Researcher: The target is an ECF-subfamily RNA polymerase sigma-70 factor from Actinocorallia.

Target sequence: MNNPVTAHHDDPTFLVRRAQRGDLTALATLLQQITPFIERICRPIASQDTPDAVQESLIVIYQNLGALEKPAAIYSWVRIIALREAIRVARIAGRVIATDVIEIVGSNSPQLGTEIRDVLGRLTPEHRTMLTLRHVQELDEQTVAKSLDLPLGTVRSRLFRARRAFRDAWEGEAAAG

Starting minibinder: DEELRGVLRIFMILFQAFMRSVDRRIRRFIRSGDFSPESRRRLRRLFRRKAARLRAIWDELLRELRRRR

In silico complex, binder last:
Amino acid sequence: MNNPVTAHHDDPTFLVRRAQRGDLTALATLLQQITPFIERICRPIASQDTPDAVQESLIVIYQNLGALEKPAAIYSWVRIIALREAIRVARIAGRVIATDVIEIVGSNSPQLGTEIRDVLGRLTPEHRTMLTLRHVQELDEQTVAKSLDLPLGTVRSRLFRARRAFRDAWEGEAAAG
Amino acid sequence: DEELRGVLRIFMILFQAFMRSVDRRIRRFIRSGDFSPESRRRLRRLFRRKAARLRAIWDELLRELRRRR
């Protein structure tokens, strides 16, 4: 029986639970349904390398779906994975520095206001990257460290300096006003 | 039979994503103009790693299918 209302197909909890219980058809359907969502998240970050990020994301999701404790959180969980993989791919792409990728993410984030985006644009690439990953994309410090291939302590010290740089630039922006 | 179809669908989704990734990486490599032995080696290692991961997933899917017979 066809379901004429797409809202039921947009609720993935049913598919996630079945996939976690070993239903291979449900898992295939879930992977197929989340692919365009992953692509939309990856495109602003990875640009021409979006296929790399989508491929990595799908593998990670396939391998770790059993670890998702709350099926209703599937899209939040997938988003974190897609962001992490897109950033990793953009960094590994060689001549493109993380700054270009992070600026694209920052400019496309619905949570980022115009004033914050302008201040982020005035920071060094390293500081902007740290703040965008940690506070705009809400990745925890361990995930940031993995994404950038840095020791956790290095991530913490760079975040500290990045927050200070943001505060100084923000206060200078407001004074210039 | 239904389970075999599920296994094939899962693998084909991952394989198509892999093939799109390979195609993109090859085009990027050509466009870069950097054909040094080191650059070629890095590309080859990347593809081997991606292929090995897919092979491992295929093997796991087949093992899962056999456990259910």
């Amino acid at each position: 029986m066809n379901n004429p209302v797409t809202a039921h197909h947009d609720d993935p909890t049913f598919l996630v639970r079945r996939a976690q219980r070993g239903d291979l058809t449900a898992l295939a359907t879930l992977l197929q349904q989340i692919t365009p969502f992953i692509e939309r998240i990856c495109r602003p970050i990875a640009s021409q390398d979006t296929p790399d990020a989508v491929q990595e994301s799908l593998i990670v999701i396939y391998q770790n779906l059993g670890a998702l404790e709350k099926p209703a959180a599937i899209y939040s969980w997938v988003r974190i994975i897609a962001l992490r993989e897109a950033i990793r791919v953009a960094r590994i792409a060689g001549r493109v520095i993380a700054t270009d990728v992070i600026e694209i993410v920052g400019s496309n984030s619905p949570q980022l206001g115009t004033e914050i985006r302008d201040v982020l644009g005035r920071l060094t690439p390293e500081h902007r990257t740290m703040l965008t990953l940690r506070h705009v994309q809400e990745l925890d410090e361990q995930t940031v460290a993995k994404s950038l291939d840095l020791p956790l302590g290095t991530v913490r010290s760079r975040l500290f300096r990045a927050r200070r740089a943001f505060r100084d630039a923000w206060e200078g922006e407001a004074a210039a006003g | 039979d239904e389970e075999l179809r599920g296994v094939l669908r899962i693998f084909m989704i991952l394989f198509q994503a892999f093939m799109r990734s390979v195609d993109r990486r090859i085009r990027r490599f050509i466009r870069s103009g950097d054909f040094s032995p080191e650059s070629r080696r890095r590309l080859r290692r990347l593809f081997r790693r991606k292929a090995a991961r897919l092979r491992a997933i295929w093997d796991e899917l087949l093992r899962e299918l056999r456990r259910r017979r």

Modeller: All structures and binding outcomes here are predictions, with no experimental measurements behind them.

Researcher: What happens with F18L and R24H, in the binder's first helix?

Modeller: The pair scores above the start and becomes the best design so far. L18 rests against target Q55, which phenylalanine only grazed. H24 keeps the hydrogen bond to target Q48's backbone, drops the one to its side chain, and trades a salt bridge with target D49 for a hydrogen bond and packing. The smaller side chains may fit more snugly.

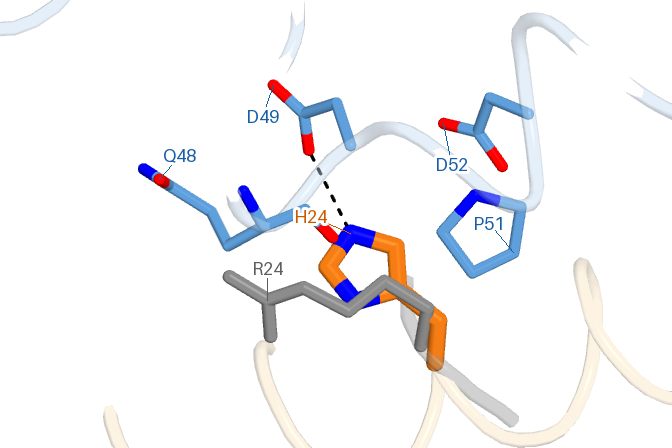
R24H beside target Q48, D49, P51 and D52, with the old side chain gray, the new one orange and target residues blue. Throughout, dashed lines are the polar contacts of just the one model drawn; only those that persist from model to model count as bonds in the text.

Researcher: Building on that, what about R20A, S21T and R28Q?

Modeller: The modelled interface deteriorates sharply, leaving no reliable placement for the binder. Previously, S21 hydrogen-bonded to target D52, R20 brushed target P51, and R28 formed a salt bridge with target D49. Removing positive charges near this acidic patch may be costly.

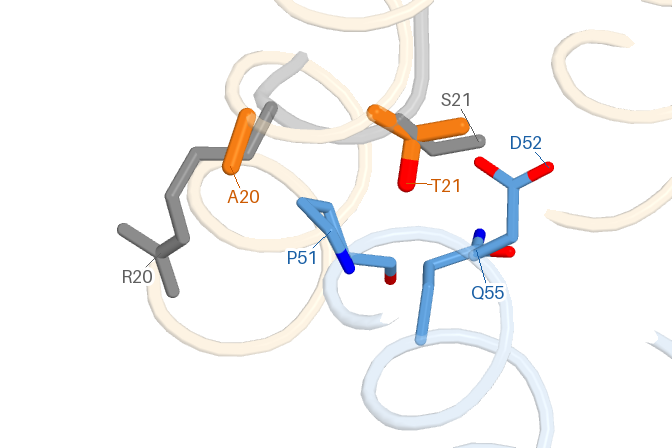
S21T and R20A with target P51, D52 and Q55.

Researcher: And I10K, R28A and R53K?

Modeller: They score far below the best design so far, with no trustworthy pose. I10 sat among target L24, L27, A28 and Y62, a hydrophobic patch that probably suits charged lysine poorly. Alanine also cannot pair with target D49, whereas K53 retains the charge that faced target E56.

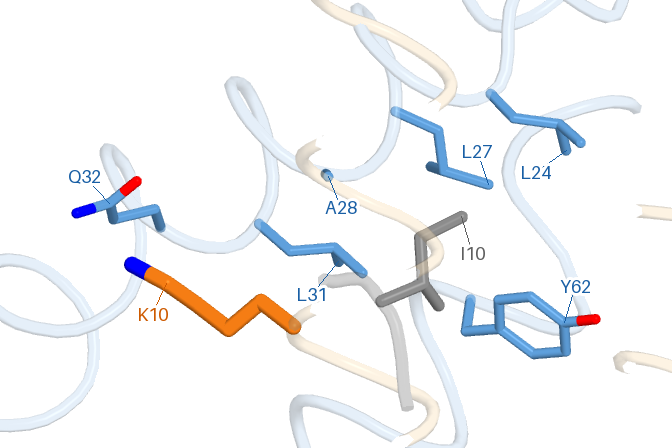
I10K laid onto the earlier pose, among target L24, L27, A28, L31, Q32 and Y62.

Researcher: How do E2N, G6L and R25Y fare?

Modeller: This step scores far below the best design so far, and its docking is uncertain. E2 and G6 lay lightly against the target around T25, so leucine may crowd a spot where glycine fitted. Tyrosine also lacks the charge R25 used to pair with target D52.

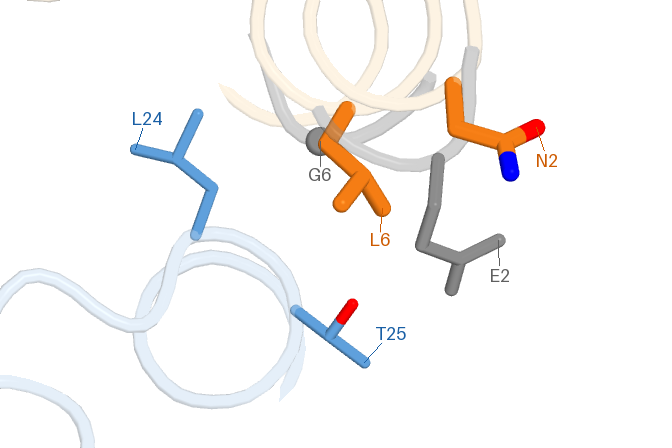
G6L and E2N near target L24 and T25.

Researcher: What comes of G6T, L14M and I57V?

Modeller: The modelled interface deteriorates greatly. T6 gains a hydrogen bond to target T25, M14 extends to target L31 and Y62, and V57 still meets target I59 and Y62. But the binder shifts, and despite other new contacts, its R9, I10 and K50 lose target T29, Y62 and E56, respectively. The local gains may come at the expense of the overall fit.

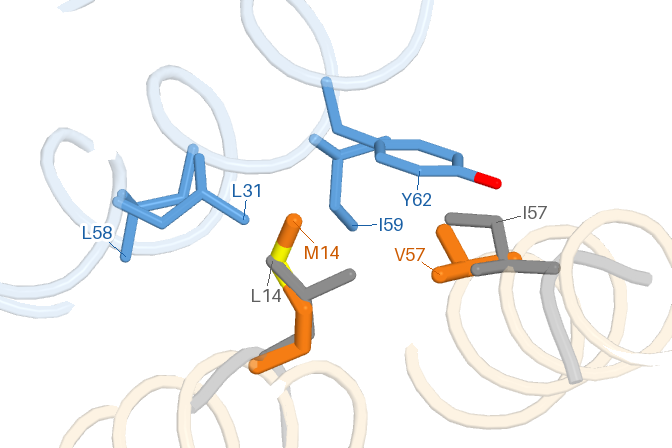
L14M and I57V with target L31, L58, I59 and Y62.

Researcher: What about A17L, R20K and L61D?

Modeller: Together they score far below the best design so far, and no dependable pose emerges. A17 lay against target Q55, and R20 skimmed target P51. L61, on the binder's second helix, leaned on target Y62, so placing a charged aspartate by that aromatic ring is a plausible cause.

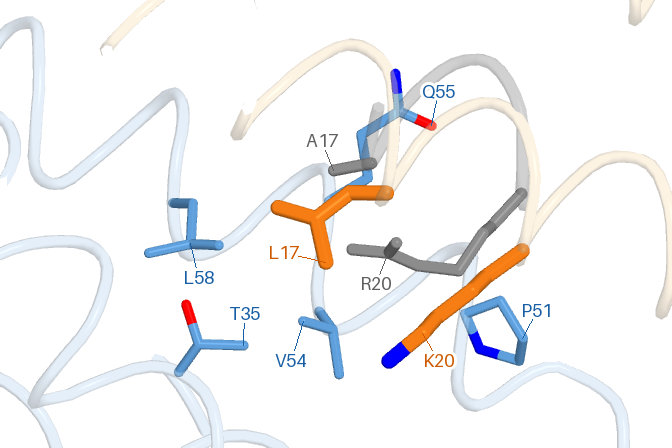
A17L and R20K with target T35, P51, V54, Q55 and L58.

Researcher: And S21N, R28W and K50V?

Modeller: The modelled interface deteriorates severely, leaving the new contacts unknown. S21 hydrogen-bonded to target D52, R28 paired with target D49, and K50 engaged target Q55 and E56. Tryptophan and valine probably make poor substitutes for positive charges on this polar surface.

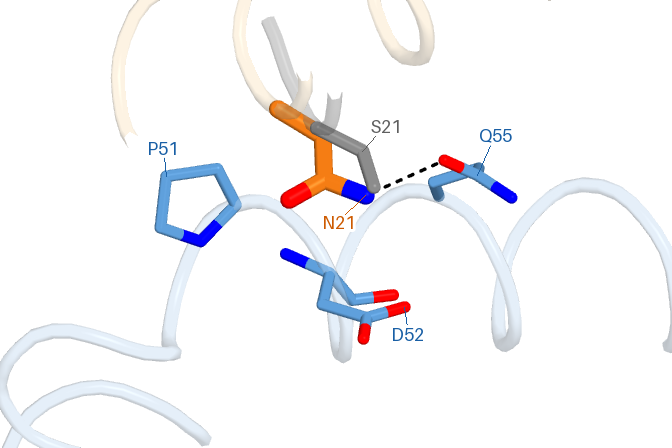
S21N beside target P51, D52 and Q55.

Researcher: What do E3Q, V7A and F35A do?

Modeller: The modelled interface improves, and all three carry forward. E3 hardly reached the target, but Q3 hydrogen-bonds to target D23 and the backbone of target L24. A neutral amide can donate hydrogen bonds and avoids repelling aspartate, which may explain the gain, though the swap is not isolated. A7 still only grazes target L24, and binder loop position 35 makes no lasting contact either way.

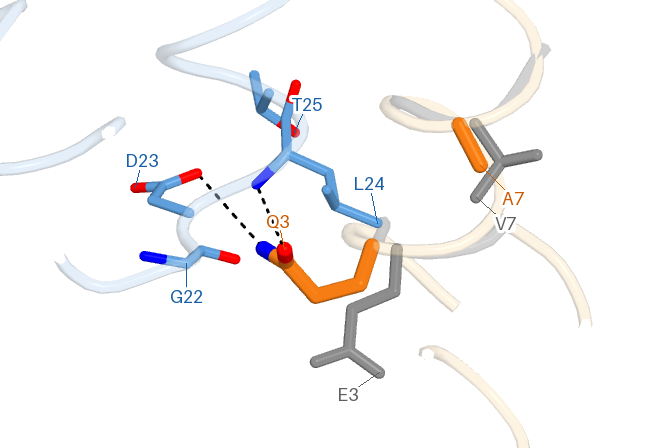
E3Q and V7A near target G22, D23, L24 and T25.

Researcher: From there, how do I10W, R25P and L61N fare?

Modeller: They score far below the best design so far, without a credible pose. Tryptophan may overfill the hydrophobic site that held I10. Proline tends to break helices and cannot form R25's salt bridge with target D52, while asparagine replaces a leucine that touched target L24 and Y62.

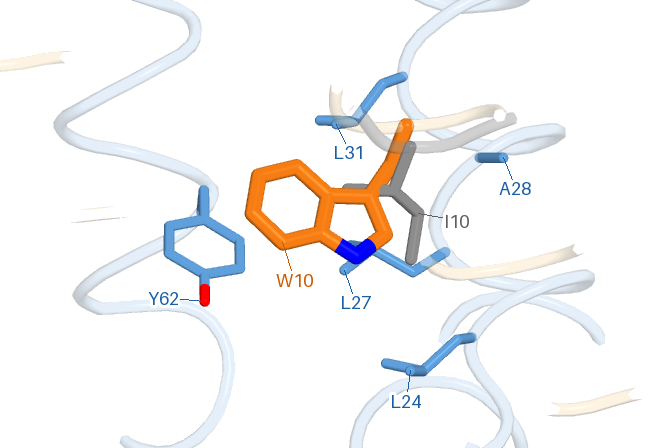
I10W among target L24, L27, A28, L31 and Y62.

Researcher: What about Q3D, R9K and I10E?

Modeller: The modelled interface deteriorates drastically, and the binder's position is unresolved. E10 would bring charge into the hydrophobic patch, and D3 could repel target D23. Lysine may also fail to reproduce R9's hydrogen bonds to target T29 and Q32.

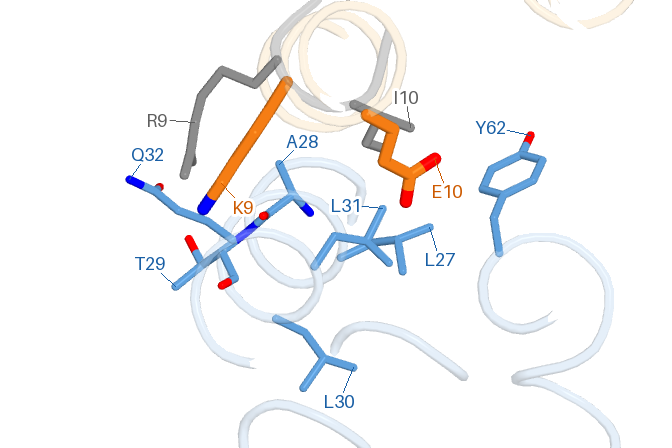
I10E and R9K laid onto the earlier pose, with target L27, A28, T29, L31, Q32 and Y62.

Researcher: And I10L, H24R and R28Y?

Modeller: This combination scores far below the best design so far. L10 keeps most of isoleucine's neighbours but loses target L24. R24 and Y28 both touch target Q48, yet neither holds target D49 as their predecessors did. Binder I13 and L14 also lose target L31 and I59, respectively, so the cost may be spread along the helix.

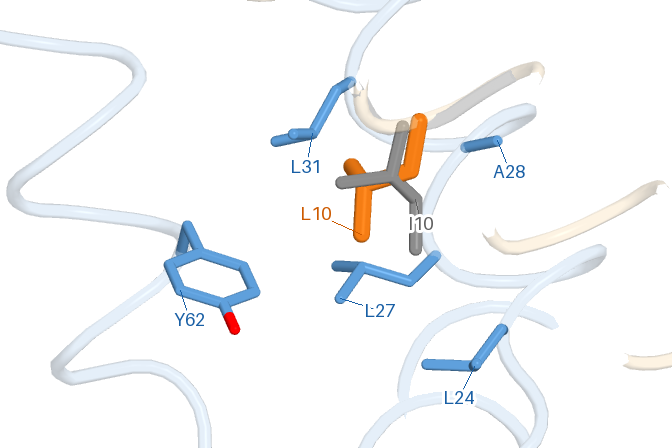
I10L among target L24, L27, A28, L31 and Y62.

Researcher: What follows from I13A, L14D and E60I?

Modeller: The modelled interface deteriorates heavily, with no convincing docking. Alanine trims a side chain that met target A28, L31 and Q32, and aspartate puts charge where L14 nestled against target L58 and I59. Both probably undermine hydrophobic packing. E60 had only a glancing contact with target Y62.

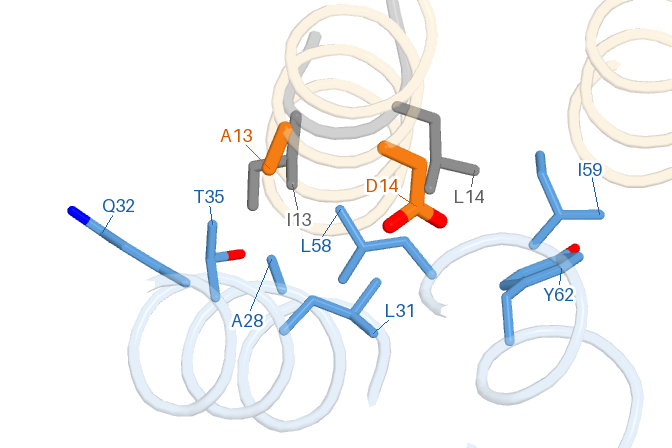
I13A and L14D laid onto the earlier pose, with target A28, L31, Q32, L58 and I59.

Researcher: How about I13L with R28Q?

Modeller: The pair scores far below the best design so far. L13 keeps the same target neighbours, Q28 replaces the salt bridge to target D49 with a hydrogen bond, and the binder shifts. The lost charge or leucine's different branching could be responsible.

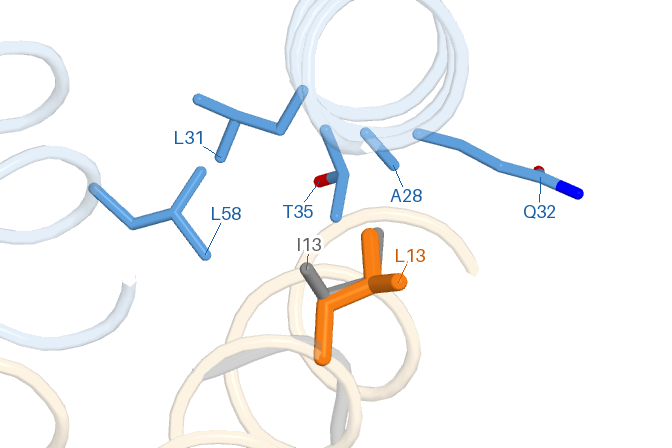
I13L beside target A28, L31, Q32, T35 and L58.

Researcher: What happens with E2A, R63D and R68A?

Modeller: They score about level with the best design so far and are not kept. Binder position 2 bonds to target T25 through its backbone, which alanine preserves, and position 63 has no stable contact before or after. A68 loses the binder tail's hold on target G22, perhaps offset by a new hydrogen bond from binder Q3 to that residue's backbone.

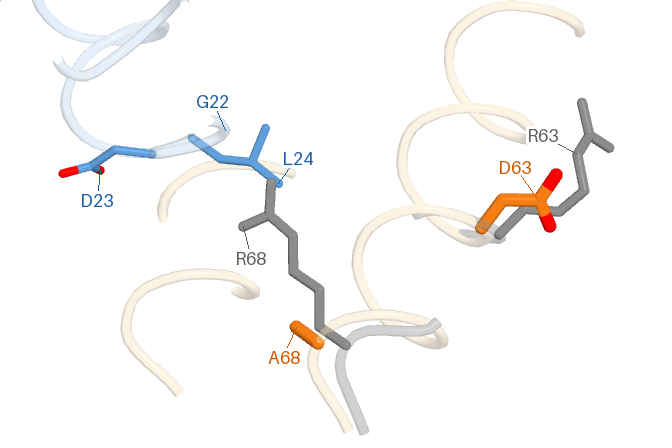
R68A and R63D with target G22, D23 and L24.

Researcher: And S21G with E60S?

Modeller: The modelled interface deteriorates steeply. Glycine gives up serine's hydrogen bond to target D52 and its packing against target Q55, and may loosen the helix. S60 gains a hydrogen bond to target Y62, apparently too little to compensate.

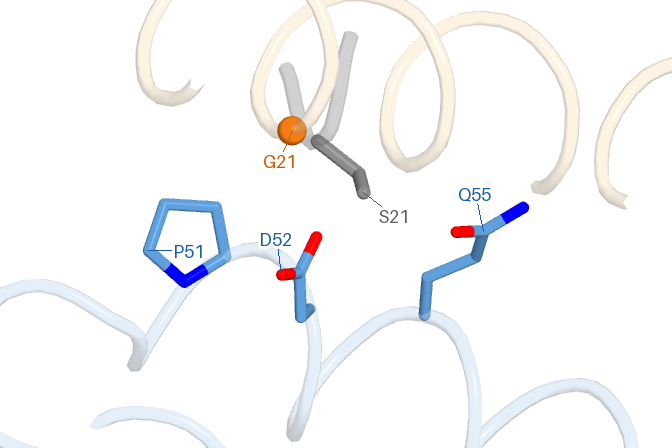
S21G beside target P51, D52 and Q55.

Researcher: What comes of R9M, I57R and L61F?

Modeller: This step scores far below the best design so far, and the binder has no clear placement. Methionine cannot reproduce R9's hydrogen bonds to target T29 and Q32. Arginine brings charge to where I57 lay against target I59 and Y62, and phenylalanine may be too bulky for L61's spot by target L24 and Y62. Any of the three could contribute.

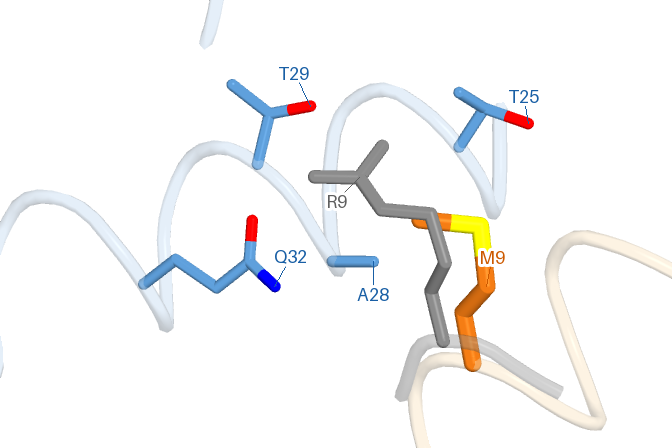
R9M near target T25, A28, T29 and Q32.

Researcher: What do A17L, S21T and H24S give?

Modeller: They score above the best design so far and are kept. L17 spans target P51, V54 and Q55, where alanine reached only Q55. T21 hydrogen-bonds to target D52's backbone, while S24 keeps the bond to target Q48's backbone but releases target D49 and P51. The added hydrophobic packing may outweigh these losses and others at binder I10 and I13. A17L and S21T each appeared in a low-scoring step, so a group's result need not apply to every swap in it.

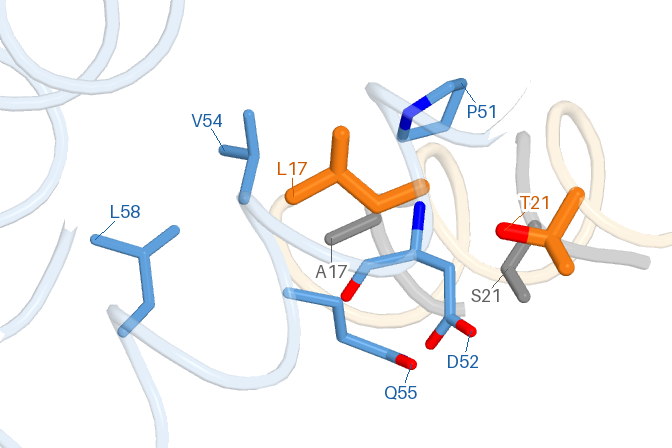
A17L and S21T with target P51, D52, V54, Q55 and L58.

Researcher: Which design is best overall?

Modeller: The one from that step, which differs from the start by E3Q, V7A, A17L, F18L, S21T, R24S and F35A. It scores far above the starting design, and its interface is predicted with confidence.

Final minibinder: DEQLRGALRIFMILFQLLMRTVDSRIRRFIRSGDASPESRRRLRRLFRRKAARLRAIWDELLRELRRRR

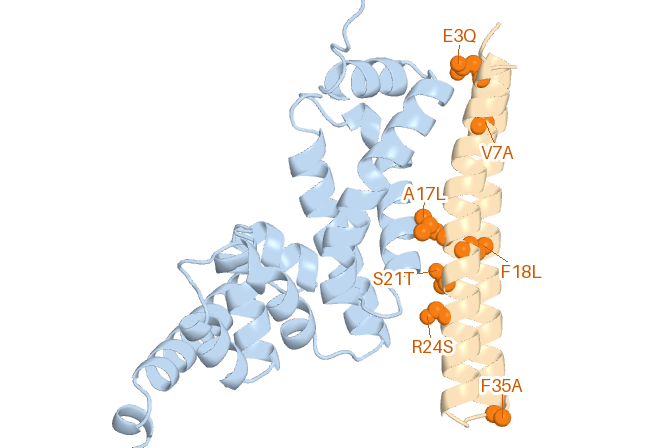
The final complex, with the target pale blue, the binder pale orange and side chains that differ from the start as orange spheres.

Researcher: What does this target want from a binder?

Modeller: Every step combines swaps, so preferences at single positions are inferences. The predictions favor a core of medium-sized aliphatic side chains. On the binder's first helix, I10 meets target L27, A28 and L31, I13 meets target Q32, L14 meets target L58 and I59, and L17 meets target P51, V54 and Q55. From the second helix, I57 and L61 cover target Y62.

Around that core, they favor positive charges facing the target's acidic residues, with binder R28, K50 and R53 paired to target D49, D52 and E56, respectively. They also favor hydrogen-bonding side chains: Q3 for target D23, R9 for target T29 and Q32, and small hydroxyl residues at binder positions 21 and 24 for the target backbone.

The predictions disfavor combinations that put charges or bulky aromatics in the core, remove R28, enlarge G6, or introduce proline or glycine in the first helix. Even conservative core swaps appear only in steps that score far lower, suggesting that side-chain shape matters alongside hydrophobicity.